Fitting a nanobody to the helices of FliJ

How can a nanobody's loops grip a helical surface that mixes oily, aromatic and charged side chains? Covering nonpolar groups can pay, but burying a charge without a partner is costly. That is the problem at this site on the flagellar protein FliJ from Gammaproteobacteria. All structures and binding effects described here come from calculation, and none has been measured at the bench.

The target sequence is: MAEHGALATLKDLAEKEVEDAARLLGEMRRGCQQAEEQLKMLIDYQNEYRNNLNSDMSAGITSNRWINYQQFIQTLEKAITQHRQQLNQWTQKVDIALNSWREKKQRLQAWQTLQERQSTAALLAENRLDQKKMDEFAQRAAMRKPE

The starting nanobody is: EVQLVESGGGLVQAGDSLRLSCTASGRTSSIKVVAWFRQAPGKEREFVSVILWGLGVTDYADSVRGRFSISADSAKNTVYLQMNSLKPEDTAVYYCAVSLSRSKRPLWDLSAWDHWGQGTQVTVSS

Structure prediction before any mutation:
């Protein structure tokens, strides 16, 4: 009884840990997706500006406009480098959170297995008691006079 | 829709500083890029500064680089233009503009922008 209550408490704690780990994993995945989208946006901006520059150069471009293109393309390149580093950090956070979730899930499964073993043992003990009651009933029925 | 209100303009002396604010209301979650432009009397509206919302990317026209600084406060839906070391040549009506989608045109092109504010006057006396 006391061991059974303690096991249920430990299983409940493990369930909570799995839920918390799953929530964190979801948060990390959302951050990673956002970082990917931001990086894609910066790369798309840079590519469009390079294409616009190439088109303008073919049509004739002033020195000032060429400088504006080069400055902004360079600014985007620096931001892209920084965002690649941020994306790598988010990928690592997802990996850590995923491994943590896996560990918590394995612990929960272990407690579930122990709980099943206790339930089976309790059922077997109940069956032995029921068989004893049926044996006593049959013994009393055999003691009645034949009539 | 997005509505933009500039504020912070005024009359100052050369060498002074001013901070302009551009506050957005309406469907602000769709804002992708914010820029400041200015228009002096008798001149065309010209690019001043740009910030890519949430990406930490800023750029400036050469005439203001090192003197002006653009920043954003996403909690207040506000973009600021800190203008230091003001010169009489900075006298103009200052406009903020937003792009709700990624523009295929250069950011210094007036046609790249979806919504404009009404403008705030900055006058720098010598």
């Amino acid at each position: 009884m006391a061991e059974h209550g303690a096991l249920a408490t430990l299983k409940d704690l493990a369930e909570k840990e799995v839920e918390d780990a799953a929530r964190l994993l979801g948060e990390m995945r959302r951050g990673c997706q956002q970082a990917e989208e931001q990086l894609k946006m910066l790369i798309d901006y840079q590519n469009e500006y390079r294409n616009n520059l190439n088109s303008d150069m073919s049509a004739g471009i002033t020195s000032n406009r060429w400088i504006n293109y080069q400055q902004f393309i360079q600014t985007l390149e620096k931001a892209i480098t920084q965002h690649r580093q941020q994306l790598n950090q988010w990928t690592q956070k997802v990996d850590i959170a995923l491994n943590s979730w896996r560990e918590k899930k394995q612990r929960l499964q272990a407690w579930q297995t122990l709980q099943e073993r206790q339930s089976t043992a309790a059922l077997l003990a109940e069956n032995r008691l029921d068989q004893k009651k049926m044996d006593e009933f049959a013994q009393r029925a055999a003691m009645r006079k034949p009539e | 829709e997005v509505q933009l209100v500039e504020s912070g303009g005024g009359l100052v002396q050369a060498g002074d500083s001013l901070r302009l604010s551009c506050t957005a209301s309406g469907r602000t979650s769709s804002i992708k890029v914010v820029a400041w432009f200015r228009q002096a009397p008798g001149k065309e509206r010209e690019f001043v500064s740009v910030i890519l919302w949430g990406l930490g990317v800023t750029d400036y026209a050469d005439s203001v680089r090192g003197r002006f600084s653009i920043s954003a406060d996403s909690a207040k839906n506000t973009v600021y233009l800190q203008m230091n070391s003001l010169k009489p040549e900075d006298t103009a009506v200052y406009y903020c503009a937003v792009s709700l989608s990624r523009s295929k045109r250069p950011l210094w092109d007036l046609s790249a922008w979806d919504h404009w504010g009404q403008g705030t006057q900055v006058t720098v006396s010598s």

Residues are numbered sequentially along each chain, not by an antibody scheme. At the start, the binder's CDR2 loop lies against target Gln38, Met41, Leu42, Tyr45 and Phe72, while CDR3 reaches target Asp44, Tyr45, Glu48, Tyr49, Asn52, Asn68, Tyr69 and Phe72. Each step alters the binder and is compared with the best design so far.

1. What follows from p.Leu55Thr and p.Thr58His in CDR2? Prediction: the variant is a poorer predicted binder. Leu55 rests on target Gln38, Met41 and Leu42, whereas Thr58 only grazes target Thr75. The variant has no reliable pose, but shorter, more polar threonine plausibly covers leucine's largely oily patch less well.

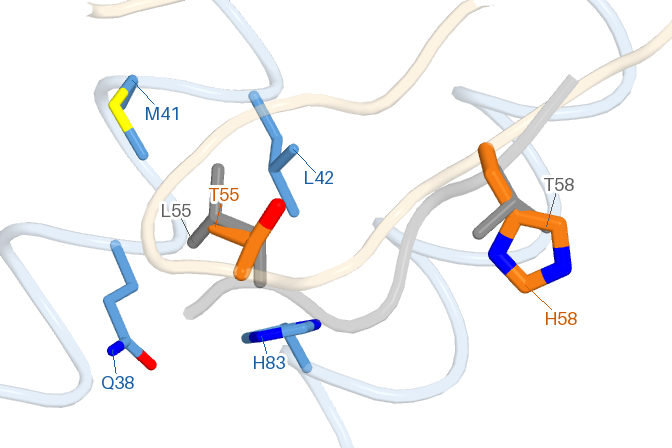
The p.Leu55Thr and p.Thr58His changes near target Gln38, Met41 and Leu42, with old side chains gray, new ones orange and target residues blue. In every panel, a dashed line is a polar contact in that particular model; only those that persist from model to model count as bonds in the text.

2. How do p.Leu55Val and p.Val57Ile in CDR2 fare with p.Ser103Asn in CDR3? Prediction: the calculation strongly disfavors them. Val57 only skims the target around Leu76, and Ser103 has no stable contact. Valine at 55 stays nonpolar but may lack leucine's reach, although without a dependable pose the cause remains open.

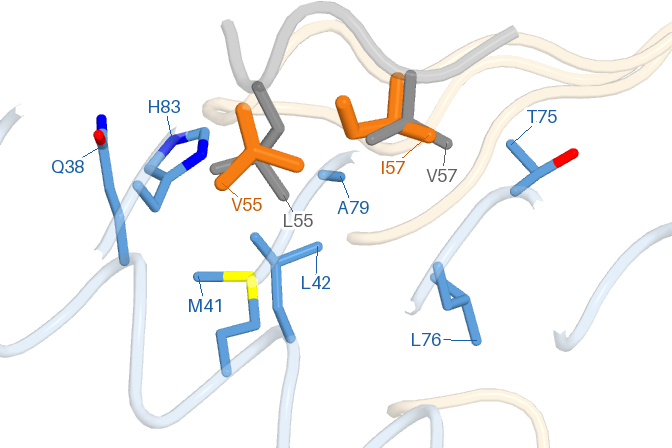
The p.Leu55Val and p.Val57Ile changes beside target Met41, Leu42 and Leu76.

3. What about p.Leu55Arg, with p.Arg105Phe and p.Pro106Val in CDR3? Prediction: this design is inferior by the score, and its placement is uncertain. Arginine brings charge to the position facing target Met41 and Leu42, and valine removes a rigid proline that lies on target Tyr69. Either could matter more than replacing Arg105, which only brushes target Tyr49 and Asn52.

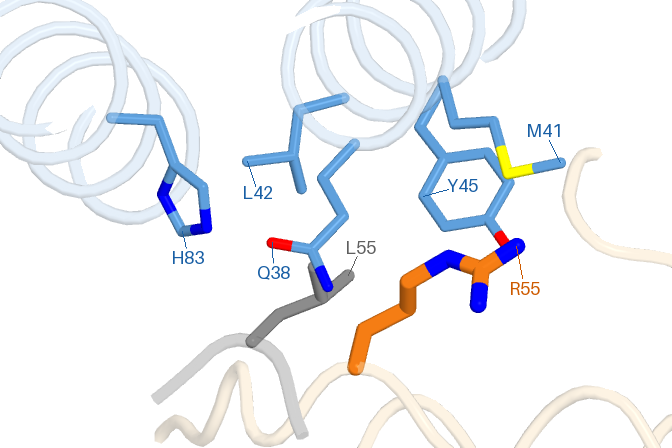
The p.Leu55Arg change beside target Gln38, Met41, Leu42 and Tyr45.

4. What happens when CDR3 takes p.Arg105His, p.Leu107Phe and p.Asp109Glu? Prediction: a better predicted binder results, and all three changes carry forward. Phe107 keeps leucine's backbone hydrogen bond to target Tyr49 and its contact with target Phe72, and adds packing on Tyr49. Glu109 forms a salt bridge with target Arg65, where Asp109 had no steady partner, while His105 stays marginal. Binder Pro106 also gains Tyr49, though binder Arg102 stops packing on target Asp44. The ring and the charge pair may both contribute.

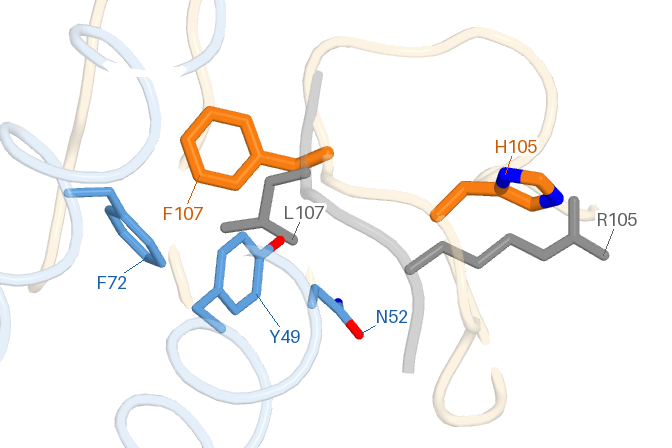
The p.Leu107Phe and p.Arg105His changes with target Tyr49, Asn52 and Phe72.

5. What is the effect of p.Val33Ala in CDR1, p.Asp59Phe in CDR2 and p.Leu100Val in CDR3? Prediction: the calculation favors the set, which becomes the best design so far. Asp59 touches target Phe72; Phe59 covers both it and Gln71, and binder Trp108 now meets Phe72 too. Ala33 gives up valine's contact with target Tyr45, and position 100 has no steady contact either way. Replacing a charge with a ring beside an aromatic neighbor is the likeliest explanation.

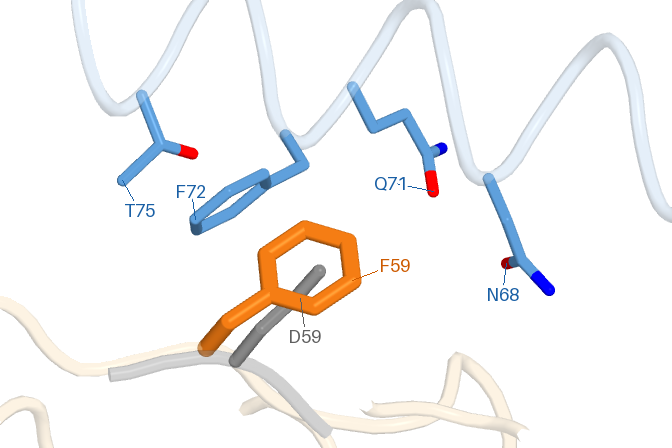
The p.Asp59Phe change beside target Gln71 and Phe72.

6. Where do p.Leu52His in CDR2, p.Phe59Gly and p.Phe107Gly lead? Prediction: to a much poorer predicted binder, with no trustworthy pose. The glycines remove rings that cover target Gln71, Phe72 and Tyr49, and histidine makes the residue on target Tyr45 more polar. Lost packing and looser loops could both be responsible.

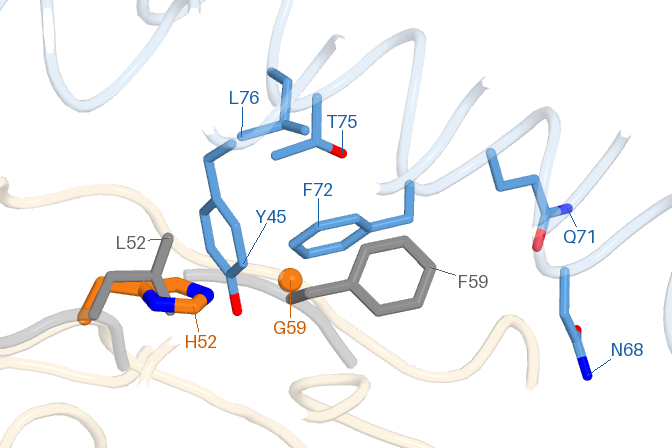
The p.Leu52His and p.Phe59Gly changes near target Tyr45, Gln71 and Phe72.

7. What comes of p.Lys32Trp in CDR1 with p.Arg102His and p.Phe107Val? Prediction: the score is about level, so the changes are not kept. Trp32 rests on target Tyr45, which lysine only grazes. His102 packs on target Tyr45 and Glu48, with a hydrogen bond to Glu48 replacing arginine's salt bridge. Val107 retains the backbone bond and target Phe72 but loses packing on Tyr49, as does binder Pro106, and binder Leu55 leaves Tyr45. Gains and losses may cancel.

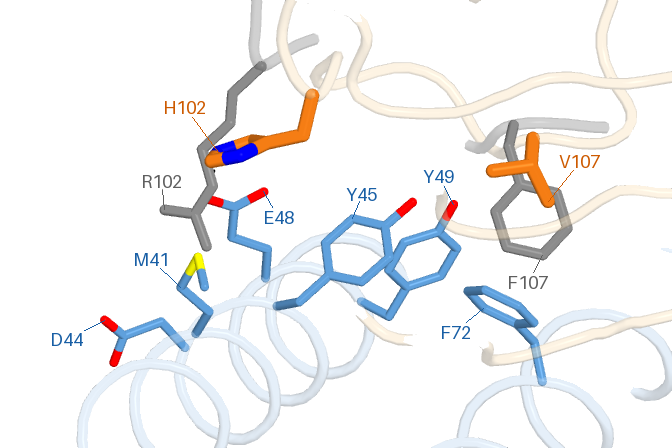
The p.Phe107Val and p.Arg102His changes with target Tyr45, Glu48, Tyr49 and Phe72.

8. How does CDR2 respond to p.Leu52Met, p.Gly54Gln and p.Val57Thr? Prediction: the calculation has no real preference, and the best design so far stands. Met52 extends leucine's contact with target Tyr45 to Phe72 and Leu76. Gln54 keeps glycine's backbone bond to target Gln38, and Thr57 remains peripheral. Binder Asp62 and binder Arg65 gain hydrogen bonds to target Gln71, while Phe107 loses packing on target Tyr49. Extra contacts need not add up to an improvement.

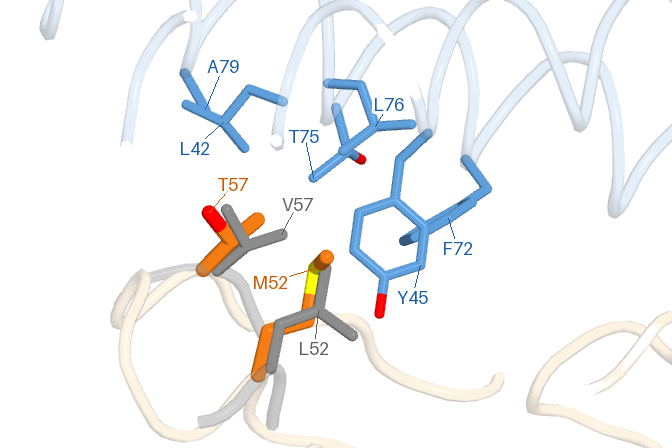
The p.Leu52Met and p.Val57Thr changes near target Tyr45, Phe72 and Leu76.

9. What do p.Thr58Gln and CDR3's p.Trp108Leu do? Prediction: the pair is far inferior by the score. Position 58 still just grazes target Thr75. Trp108 spans target Tyr49, Asn68, Tyr69 and Phe72, but leucine reaches only Asn68, suggesting that the broad indole ring matters. Binder Arg102 also loses its salt bridge to target Glu48, and Glu109 nears the like-charged target Asp56.

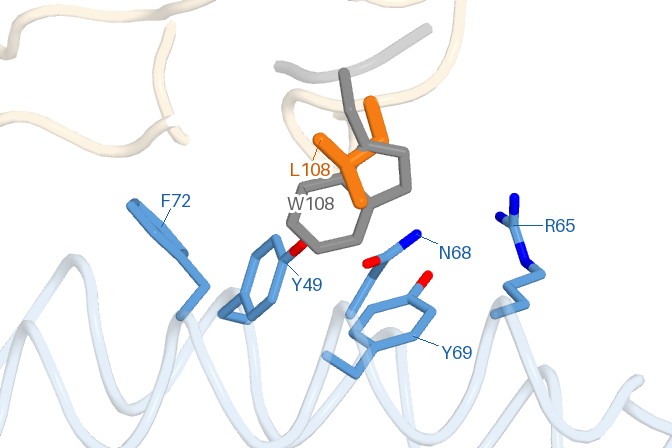
The p.Trp108Leu change among target Tyr49, Asn68, Tyr69 and Phe72.

10. How about p.Leu55Phe, p.Val57Trp and p.Trp108Phe? Prediction: they are heavily disfavored by the calculation, which finds no convincing pose. Larger rings might crowd CDR2 near target Met41 and Leu76, while phenylalanine offers less surface than Trp108 to the target's aromatic cluster. These effects cannot be separated.

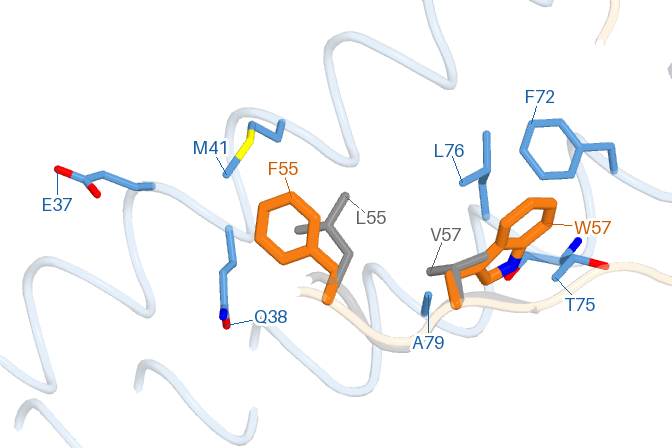
The p.Leu55Phe and p.Val57Trp changes, laid onto the earlier design's pose, near target Gln38, Met41 and Leu76.

11. What results from p.Phe107Tyr and p.Ser111Gly in CDR3? Prediction: the design is superior by the score, and both changes are kept. Tyr107 holds the backbone bond to target Tyr49 but trades packing on Tyr49 and Phe72 for packing and a hydrogen bond with target Tyr45. Binder Arg102 adds packing on target Glu48, and Pro106 on target Arg65. The new hydroxyl plausibly helps, though position 111, without steady contacts before or after, could influence loop shape.

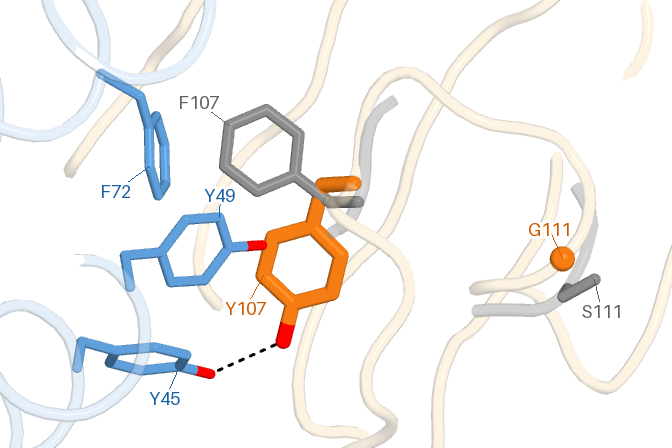
The p.Phe107Tyr and p.Ser111Gly changes, with target Tyr45, Tyr49 and Phe72.

12. What if p.Phe59Asp and p.Glu109Asp restore two starting residues? Prediction: the variant is a poorer predicted binder. Asp109 still pairs with target Arg65, but Asp59 loses target Gln71 and scarcely meets Phe72, pointing to the missing ring as the likelier cause. Binder Tyr107 shifts from target Tyr45 to Tyr49, and Trp108 leaves Phe72. New contacts from binder Val57 to Phe72 and Lys104 to target Asn52 apparently do not compensate.

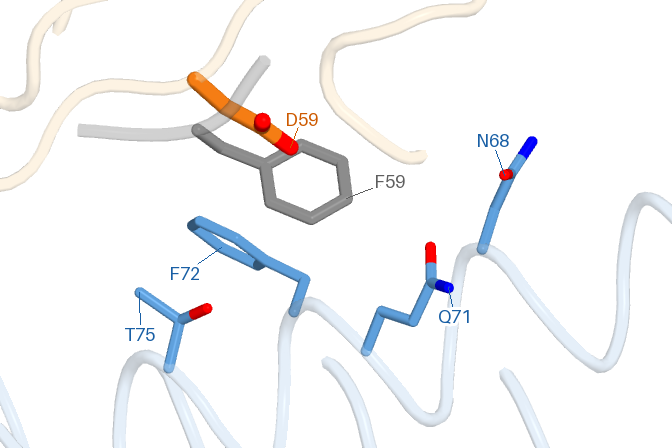
The p.Phe59Asp change beside target Gln71 and Phe72.

13. How do p.Phe59Trp and p.Pro106Tyr compare? Prediction: the calculation disfavors them by a wide margin. Trp59 preserves the contacts with target Gln71 and Phe72, and binder Tyr107 gains packing on target Tyr49 and Phe72. Tyr106, however, meets only target Asn52, whereas proline nestles against Tyr49, Arg65 and Tyr69. Losing that compact fit probably explains much of the drop.

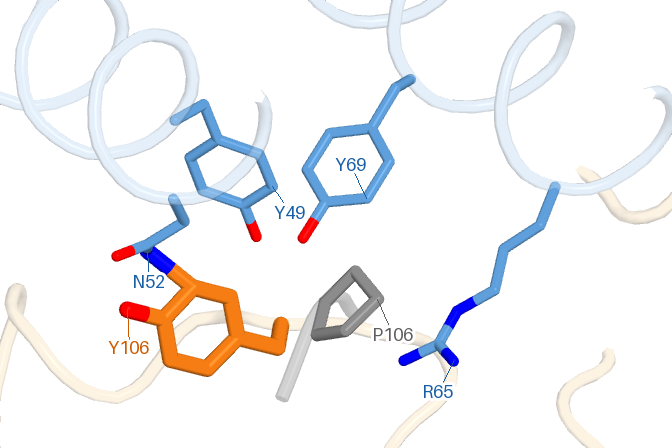
The p.Pro106Tyr change with target Tyr49, Asn52, Arg65 and Tyr69.

14. What follows from p.Pro106Met with p.Tyr107Asp? Prediction: a much poorer predicted binder. Met106 touches target Tyr49 and Phe72 but abandons Arg65 and Tyr69. Asp107 loses tyrosine's bonds to target Tyr45 and Tyr49, pairing with target Arg65 while approaching the negative Asp56. Binder Arg102 also stops packing on target Glu48. A new salt bridge seems a poor trade for the loop's earlier fit.

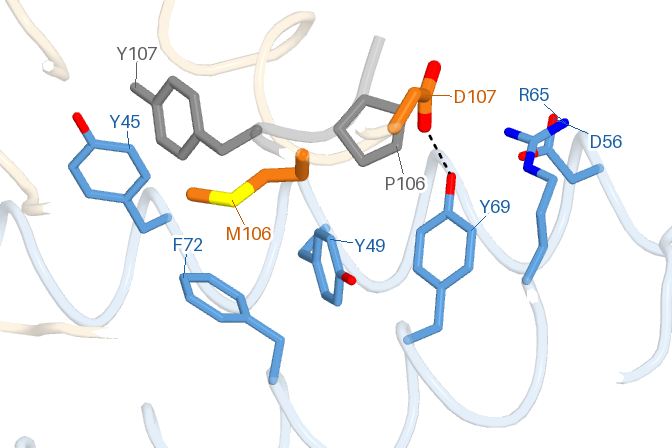
The p.Pro106Met and p.Tyr107Asp changes near target Tyr45, Tyr49, Asp56 and Arg65.

15. What about p.Leu52Trp, p.Phe59Met and p.Tyr107Asp? Prediction: this combination is markedly inferior by the score. Trp52 keeps target Tyr45 but swaps Phe72 for Leu76, and Met59 keeps Phe72 but swaps Gln71 for Thr75 and Leu76. Asp107 packs on and hydrogen bonds to target Tyr49, yet loses Tyr45. Binder Asp62 gains a bond to Gln71, while Pro106 leaves target Arg65. A charge among aromatic rings may be costly, though it is never tested alone.

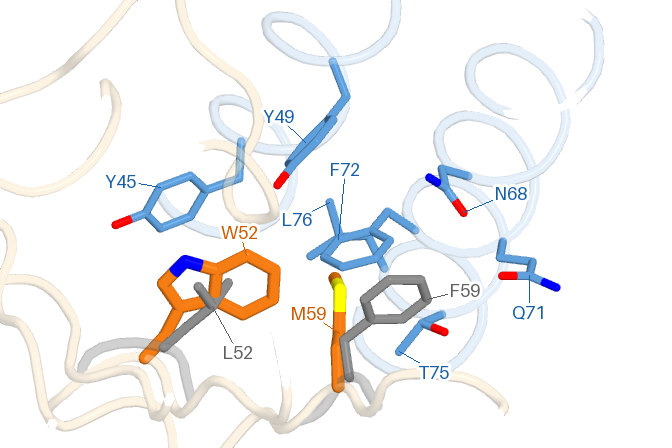
The p.Phe59Met and p.Leu52Trp changes near target Tyr45, Gln71, Phe72 and Leu76.

The overall best design comes from step 11. It carries p.Val33Ala, p.Asp59Phe, p.Leu100Val, p.Arg105His, p.Leu107Tyr, p.Asp109Glu and p.Ser111Gly, and is a far better predicted binder than the start, with a confidently modelled interface.

Its sequence is: EVQLVESGGGLVQAGDSLRLSCTASGRTSSIKAVAWFRQAPGKEREFVSVILWGLGVTFYADSVRGRFSISADSAKNTVYLQMNSLKPEDTAVYYCAVSVSRSKHPYWELGAWDHWGQGTQVTVSS

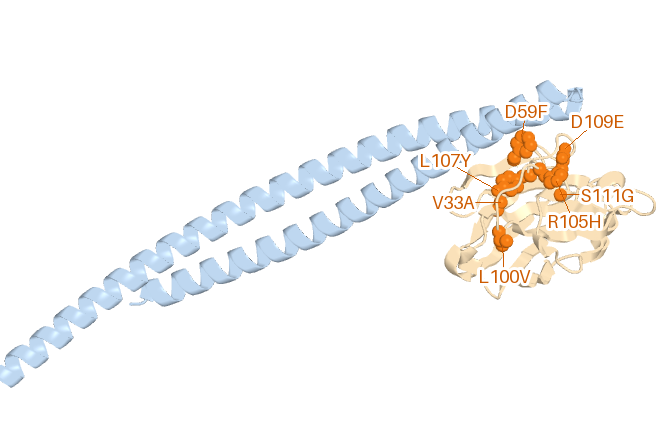
The whole final complex, with the target pale blue, the binder pale orange and side chains that differ from the start as orange spheres.

What does this target want? The predictions favor covering its aromatic residues Tyr45, Tyr49, Tyr69 and Phe72. In the binder's CDR3, that means compact proline at 106, tyrosine at 107 bonding to target Tyr45 and Tyr49, and broad tryptophan at 108. At the flanks, binder Arg102 pairs with target Glu48, and an acid at binder 109 with target Arg65. In CDR2, the favored arrangement has a nonpolar residue at 52 on target Tyr45, a backbone bond from 54 to target Gln38, leucine at 55 on target Met41 and Leu42, and phenylalanine at 59 on target Gln71 and Phe72.

The predictions argue against replacing binder Leu55 or Pro106, shrinking Trp108, or putting aspartate or glycine at 59 or 107. Because every step combines changes, these preferences for individual positions remain inferences.